# A nanobody on the strands and loops of elongation factor P

The surface this nanobody covers on elongation factor P is a set of strands bearing aromatic and aliphatic side chains, bordered by loops that carry acidic residues.

Target sequence: MAIGMSELKKGLKIELGGVPYRIVEYQHVKPGKGAAFVRAKIKSFLDGKVIEKTFHAGDKCEEPNLVEKTMQYLYHDGDTYQFMDIESYEQIALNDSQVGEASKWMLDGMQVQVLLHNDKAISVDVPQVVALKIVETAPNFKGDTSSASKKPATLETGAVVQVPFHVLEGEIIKVNTETEEYLEKVK

Starting nanobody: QVQLVESGGGLVQAGGSLRLSCAASGSISDLSSVGWYRQAPGKQRELVAVIFRLGVEIYADSVEGRSTISSDNAKNTVYLQLSSLKPEDTAVYYCNAHSRKGPGGHDSESYWGQGTQVTVSS

Predicted structure:
Amino acid sequence: MAIGMSELKKGLKIELGGVPYRIVEYQHVKPGKGAAFVRAKIKSFLDGKVIEKTFHAGDKCEEPNLVEKTMQYLYHDGDTYQFMDIESYEQIALNDSQVGEASKWMLDGMQVQVLLHNDKAISVDVPQVVALKIVETAPNFKGDTSSASKKPATLETGAVVQVPFHVLEGEIIKVNTETEEYLEKVK
Amino acid sequence: QVQLVESGGGLVQAGGSLRLSCAASGSISDLSSVGWYRQAPGKQRELVAVIFRLGVEIYADSVEGRSTISSDNAKNTVYLQLSSLKPEDTAVYYCNAHSRKGPGGHDSESYWGQGTQVTVSS
């Protein structure tokens, strides 16, 4: 499927040199002399980097083969994270680079969104809010707390977040996975 | 080291029901998941059902709608109720559990029971 210059718009997914991108900004330029062109900022699905690309009249790019699947996270066994597709029941193994930063928030049994490019997993998205148990934090802290209202807490998934002093080891907390901030205790 | 002991297997006629039990030597509330796998002769071990500490239950396609996994934390036991049994369900059923190795992180240790035979006659 070929995509022409006139079809380019913000949010469109395109493939260049085998790499899938999303258009995050674009500008249609009509110079006084010469053919019109589009200058776009495109974000790679593979590494998140934004580059600028110019498209001229007659230029074509491909539509990427991107599929998003809901999967159940099962467990981690040595080198890989094991998932099950909730529709096909197929189990797949993803490595650290495929899971990326999602590993900080993934709890066994949690559903996640897996993005596949040409049938290969390239990223994992977790829910924006997750409930996770604190496995380690300071029980009581004596000292000047006027400038530091929070303490670090290690969660069962390995993430470290800042929590209020009244929050204790063993408690379950809600965390925003995008901002990495403590939201509240779960009762 | 967690020990898992299965029970409740046996011979049953097609269309019948069985309840399998998996008793753990320690608290199952400390395990990240407990589940059931099965292996028929000459076949690979396959997932049947798993219950996670957060309460999520998953089932294989072959048993969805006719099985229920549940836990009793006070008895440190996980149950698998199977109904509408078919000859294809004949297998050794194994209890499997995962436990995280330390505070914080994903590394886990896997434990298996000895298995209990389920035989479904036509």
């Amino acid at each position: 499927m070929a995509i022409g210059m006139s079809e380019l718009k913000k949010g469109l997914k395109i493939e260049l040199g085998g790499v899938p991108y999303r258009i995050v900004e674009y500008q249609h330029v009509k110079p006084g002399k010469g053919a019109a062109f589009v200058r776009a900022k495109i974000k790679s699905f593979l590494d998140g980097k934004v580059i600028e690309k110019t498209f001229h009249a007659g230029d074509k790019c491909e539509e990427p083969n991107l599929v998003e699947k809901t999967m159940q996270y099962l467990y981690h066994d040595g080198d890989t994270y094991q998932f099950m597709d909730i529709e096909s029941y197929e189990q797949i193994a993803l490595n650290d680079s495929q899971v990326g930063e999602a590993s900080k928030w993934m709890l066994d049994g949690m559903q996640v969104q897996v993005l596949l490019h040409n049938d290969k997993a390239i990223s994992v998205d977790v829910p924006q809010v997750v409930a996770l148990k604190i496995v380690e934090t300071a029980p009581n802290f004596k000292g000047d707390t006027s400038s530091a209202s929070k303490k670090p807490a290690t969660l069962e998934t390995g993430a470290v977040v800042q929590v209020p002093f009244h929050v204790l080891e063993g408690e379950i907390i809600k965390v925003n996975t995008e901002t990495e901030e403590y939201l509240e205790k779960v009762k | 080291q967690v020990q898992l002991v299965e029970s409740g297997g046996g011979l049953v006629q097609a269309g019948g029901s069985l309840r399998l039990s998996c008793a753990a030597s320690g608290s199952i509330s400390d395990l990240s998941s407990v589940g059931w796998y099965r292996q028929a002769p000459g076949k690979q071990r396959e997932l049947v059902a798993v219950i996670f500490r957060l309460g999520v239950e998953i089932y294989a396609d072959s048993v969805e709608g006719r099985s229920t996994i549940s836990s009793d934390n006070a008895k440190n036991t996980v149950y698998l109720q199977l109904s509408s049994l078919k000859p294809e369900d004949t297998a050794v059923y194994y209890c499997n559990a995962h436990s995280r190795k330390g505070p914080g992180g994903h590394d886990s240790e896997s434990y298996w029971g000895q298995g209990t035979q389920v035989t479904v006659s036509s």

Numbering runs sequentially along each chain, without an antibody scheme. The structures and the shifts in binding all come from computation, not experiment. Each variant is built from, and compared with, the best design so far, called the reference. Changes are always in the binder.

## CDR2 and the base of CDR3

What does R53→H do in CDR2? It is expected to reduce affinity sharply. The arginine forms a salt bridge with target E156, close to the like charge of target K133. The variant cannot be placed reliably, so the contacts leave the cause open.

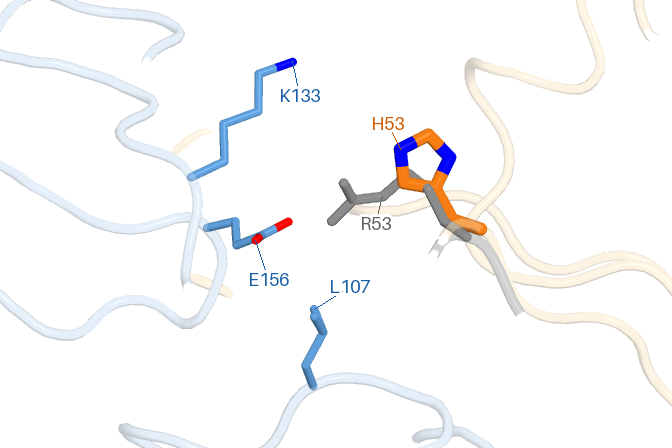
R53→H near target L107, K133 and E156, with the old side chain gray, the new one orange and target residues blue. These views use one predicted model apiece and draw its polar contacts as dashes; some don't hold up in repeat predictions, and the text doesn't count them.

How do F52→Y, L54→M and G104→L fare together? This variant is expected to be a much weaker binder. Binder F52 rests against target L74, D108 and G109, L54 meets target L107, and G104 in CDR3 skims the surface. The added hydroxyl or reshaped side chains may fit poorly, but no dependable structure emerges.

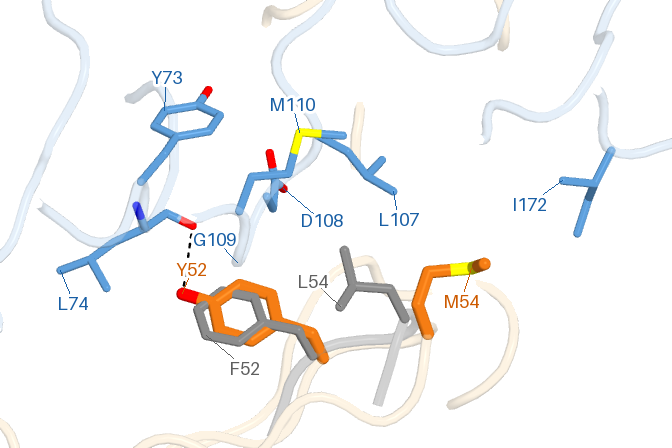
F52→Y and L54→M beside target L74, L107, D108 and G109.

What about H98→D, at the base of CDR3? The change is expected to reduce affinity greatly. Histidine lies against target Y75, while the aspartate variant finds no clear placement. A short, negative side chain plausibly suits neither that ring nor the acidic loops nearby.

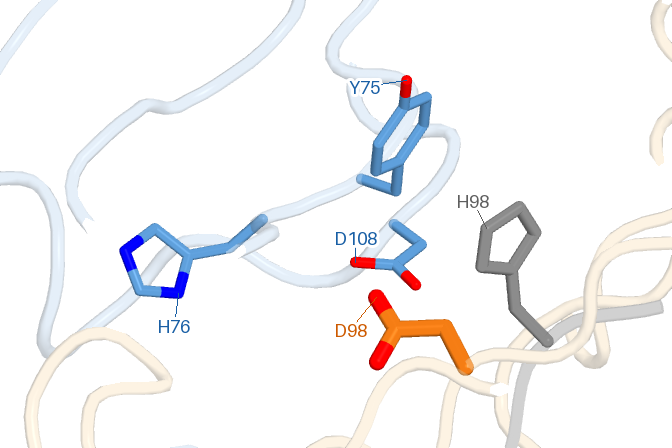
H98→D with target Y75, H76 and D108.

What follows from L54→K, G105→H and S108→N? A far weaker binder is expected. In the reference, L54 touches target L107, G105 makes a backbone hydrogen bond with target E156, and S108 bonds to the backbone of target H76. The new arrangement is uncertain, and no single change can be blamed.

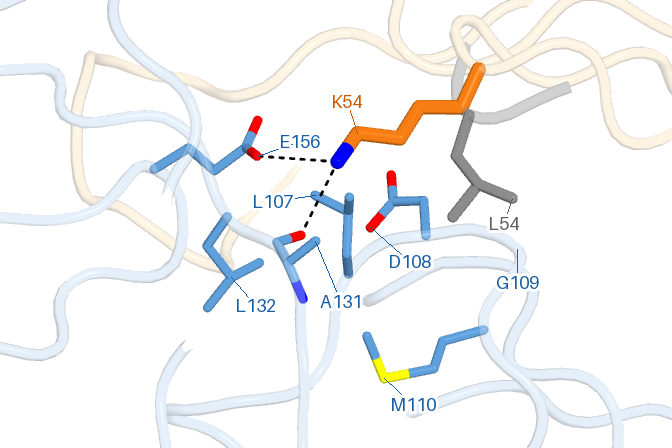
L54→K near target L107, M110 and E156.

How does the interface take F52→R, R100→N and G105→R? Together they are expected to reduce affinity steeply, and the complex is poorly defined. They remove the F52 ring and the arginine that pairs with target D108, and put bulk beside target E156. Losing the ring's hydrophobic packing is one plausible cause.

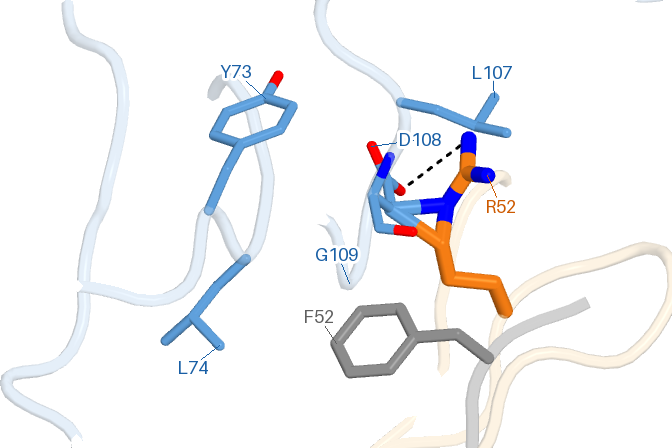
F52→R beside target L74, D108 and G109.

What does H98→R bring? It is expected to enhance affinity, and the variant becomes the reference. Arginine leans on target Y75 as histidine does, while binder S32 loses its hydrogen bond to target D108. The contacts alone do not explain the gain, though a long cation may suit an aromatic ring in acidic surroundings.

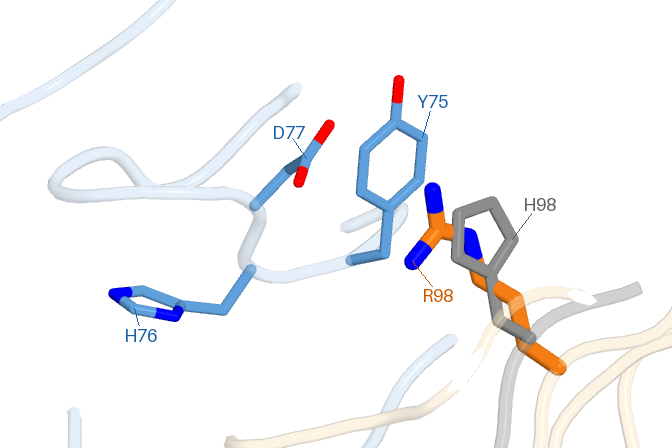
H98→R with target Y75, H76 and D77.

## Along the flank of CDR2

Does I58→L matter? Affinity is expected to stay about level, so the reference stands. Isoleucine touches target Q72 and M84, whereas leucine keeps only M84, suggesting that the Q72 contact adds little.

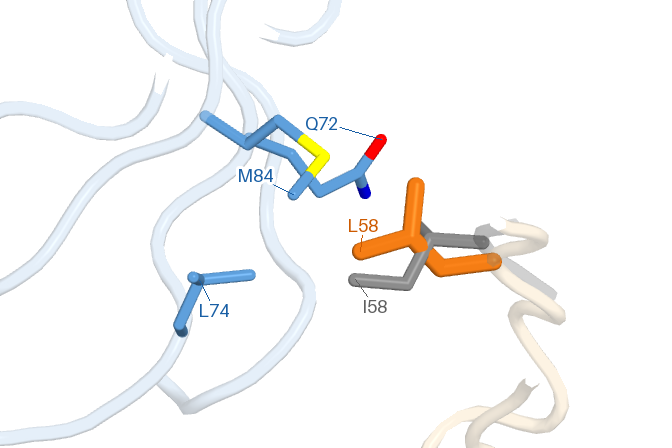
I58→L beside target Q72, L74 and M84.

What if R53→S and L54→S accompany I58→L? The variant is expected to be a comparable binder and is not kept. S53 gives up the salt bridge to target E156, S54 loses the packing against target L107 and M110, and L58 retains target M84. That bridge therefore looks dispensable, perhaps because removing arginine also relieves repulsion from target K133. Its loss alone seems unlikely to explain the earlier histidine result.

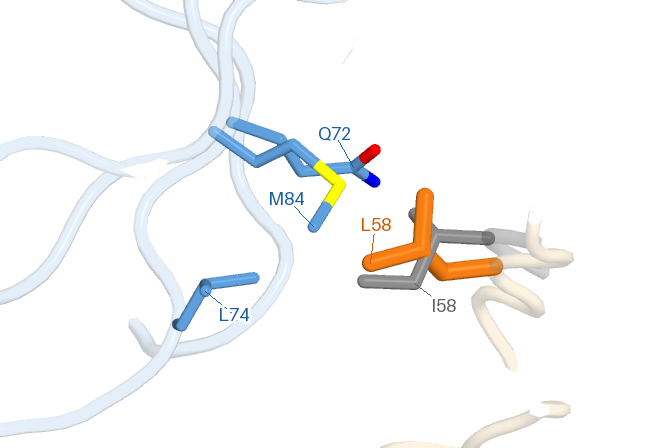
This variant's I58→L change with target Q72, L74 and M84.

Where do R53→K, V56→L and G105→N lead? They are expected to make a weaker binder. Lysine preserves the bridge to target E156, and L56 settles against target Q72 and G109, which valine only grazes. The backbone bond to E156 shifts from binder position 105 to G104. Meanwhile, binder I58 and framework D61 lose contact with target Q72 and Y89 respectively, so the larger leucine may be displacing its neighbors.

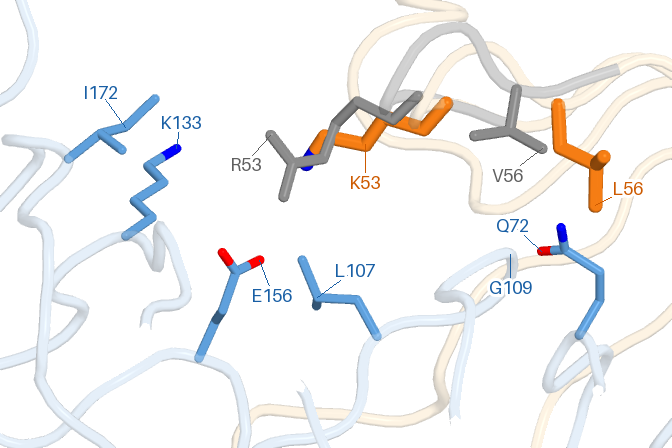
R53→K and V56→L among target Q72, G109, K133 and E156.

## The middle of CDR3

What happens with G105→Y alone? Little difference in affinity is expected. The backbone bond to target E156 disappears and tyrosine merely brushes that residue, while binder S108 gains a backbone-to-backbone bond with target H76. The two effects may offset each other.

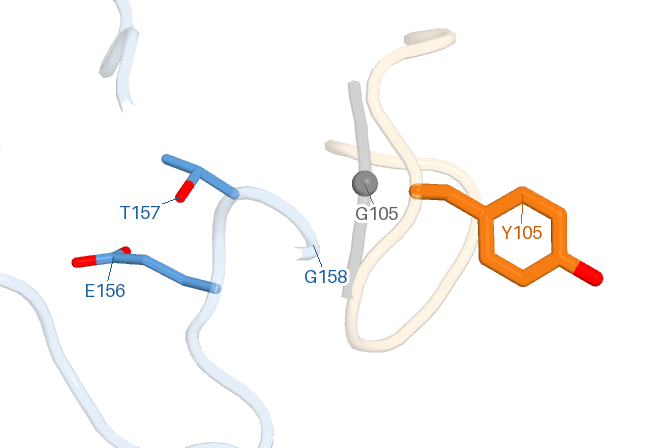
G105→Y near target E156, T157 and G158.

And G104→W next door? This is expected to be an equally good binder, roughly, and the reference stays. Tryptophan covers target V135, T154, E156 and G158, which glycine hardly reaches. However, binder P103 loses its packing against V135, and binder R100 switches its salt bridge from target D108 to E156. The ring seems to trade one set of contacts for another.

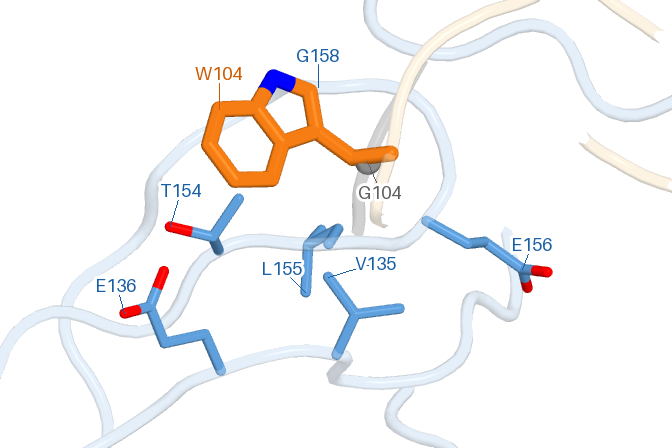
G104→W with target V135, T154, E156 and G158.

What do G104→A, H106→P and D107→T do together? The result is expected to be a stronger binder and becomes the new reference. Alanine, like glycine, only skims the target. Proline keeps histidine's packing against target H76 and Y81 but gives up target Y73, S103 and M106. Threonine hydrogen-bonds to target H76 and rests on target G78, where the reference's aspartate makes only glancing contact with H76.

Binder S108 also gains a backbone-to-backbone bond with H76, R100 moves from target D108 to E156, and P103 eases off target V135. Proline may stiffen the loop, and threonine removes a negative charge near target D77, but neither change is tested alone.

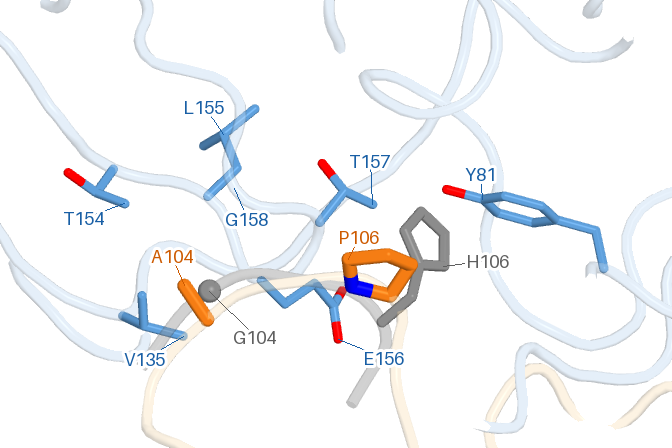
H106→P and G104→A with target Y81, V135, T154 and E156.

## Across the binding loops

How does this reference respond to S32→K in CDR1, with F52→D and R53→S? The set is expected to reduce affinity drastically, leaving no trustworthy placement. S32 has only a light contact with target D108, and S53 is tolerated in an earlier variant. Suspicion falls mainly on swapping the F52 ring for an acid beside target L74 and D108.

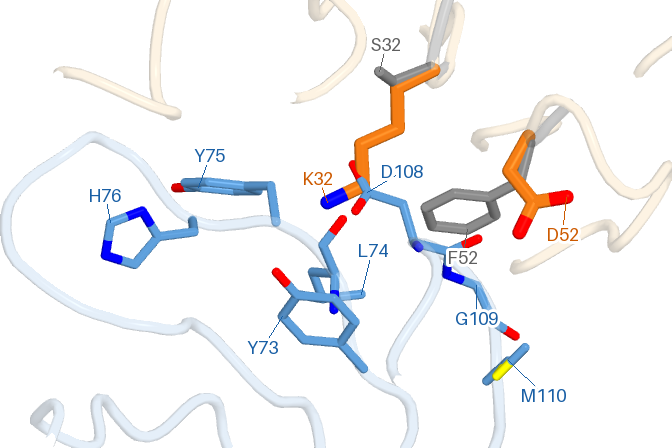
F52→D and S32→K, overlaid on the earlier design's pose, near target L74, D108 and G109.

What comes of L54→S, E57→L and G105→D? Affinity is expected to hold roughly steady, and the changes are not carried forward. The packing against target L107 and the backbone bond from position 105 vanish, while position 57 has no lasting contact either way. Binder T107 loses its bond to target H76. Binder R100 exchanges its salt bridge for hydrogen bonds to the backbone of target E156 and T157, which may compensate.

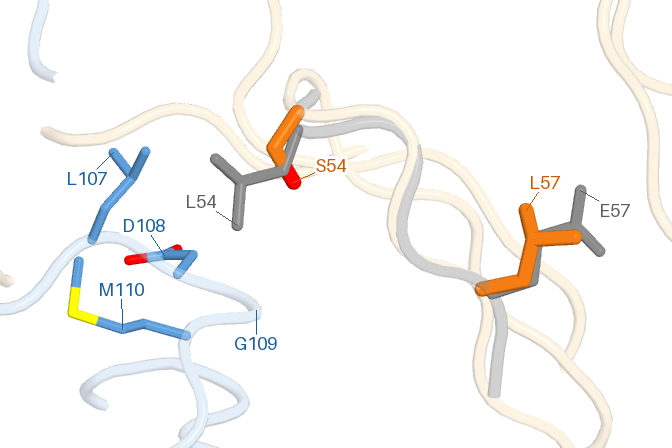
L54→S and E57→L with target L107, D108, G109 and M110.

What is the effect of F52→N, G105→T and S108→F? The variant is expected to be a much weaker binder, and its position on the target is unresolved. Other replacements for G105 are tolerated, so likelier causes are the missing ring over target L74 or new bulk where S108 bonds to target H76.

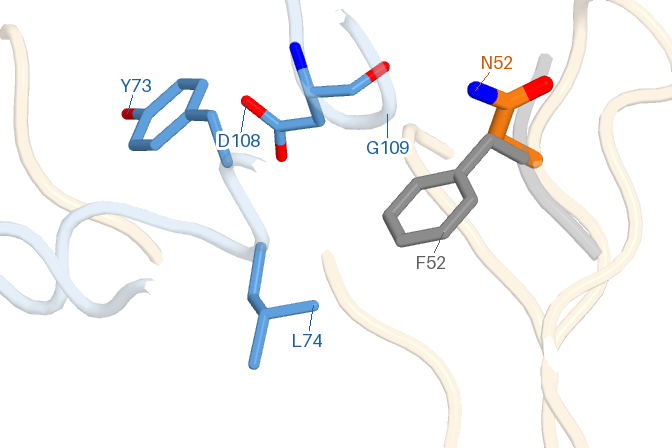
F52→N, overlaid on the earlier design's pose, beside target Y73, L74, D108 and G109.

Does P103→V shift the balance? It is expected to leave affinity essentially unchanged, so proline stays. Valine sits against target V135, which proline only grazes, but the closer fit apparently adds little.

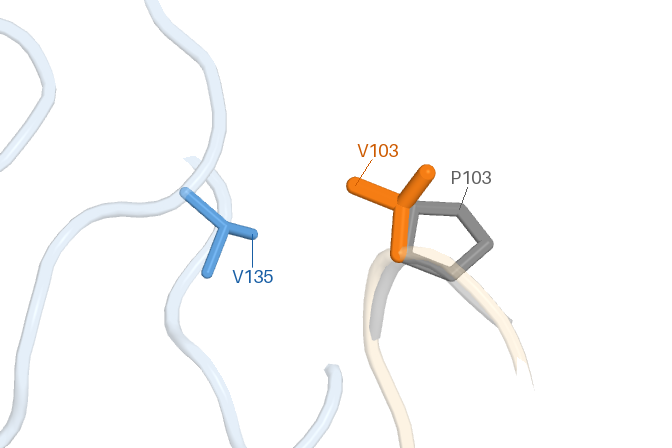
P103→V next to target V135.

## What this surface wants

The best design carries H98→R, G104→A, H106→P and D107→T. It is expected to be a far stronger binder than the starting nanobody, and its interface is modelled with confidence.

Final sequence: QVQLVESGGGLVQAGGSLRLSCAASGSISDLSSVGWYRQAPGKQRELVAVIFRLGVEIYADSVEGRSTISSDNAKNTVYLQLSSLKPEDTAVYYCNARSRKGPAGPTSESYWGQGTQVTVSS

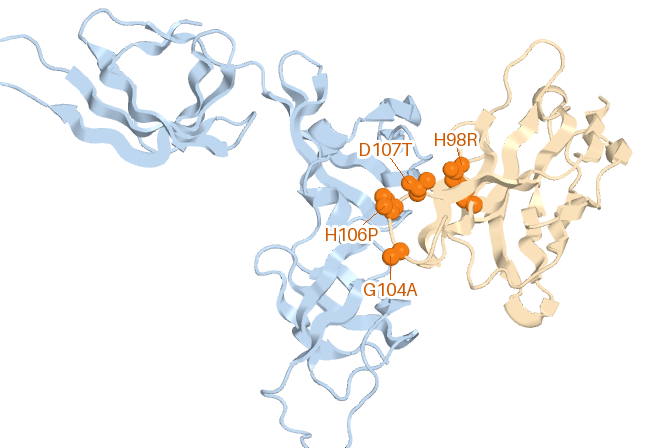
The final complex, with the target pale blue, the binder pale orange and side chains that differ from the start as orange spheres.

The predictions favor keeping phenylalanine at binder position 52, over target L74, D108 and G109. Every variant replacing it fares much worse, although each includes other changes. The clearest single preference is at binder position 98, against target Y75, where arginine beats histidine and aspartate does badly.

Around target H76, G78 and Y81, they favor binder P106 and a small, neutral hydrogen-bonding T107, introduced together with A104. Serine is the safer choice at binder position 108, and R100 is worth retaining near the target's acidic loops, though neither is tested alone.

Binder positions 54, 58 and 103 to 105 accept some variety, and extra packing at 103 or 104 brings no predicted gain. The changes to avoid are histidine at 53, an acid at 98, polar replacements for F52, and the combination of K53, L56 and N105.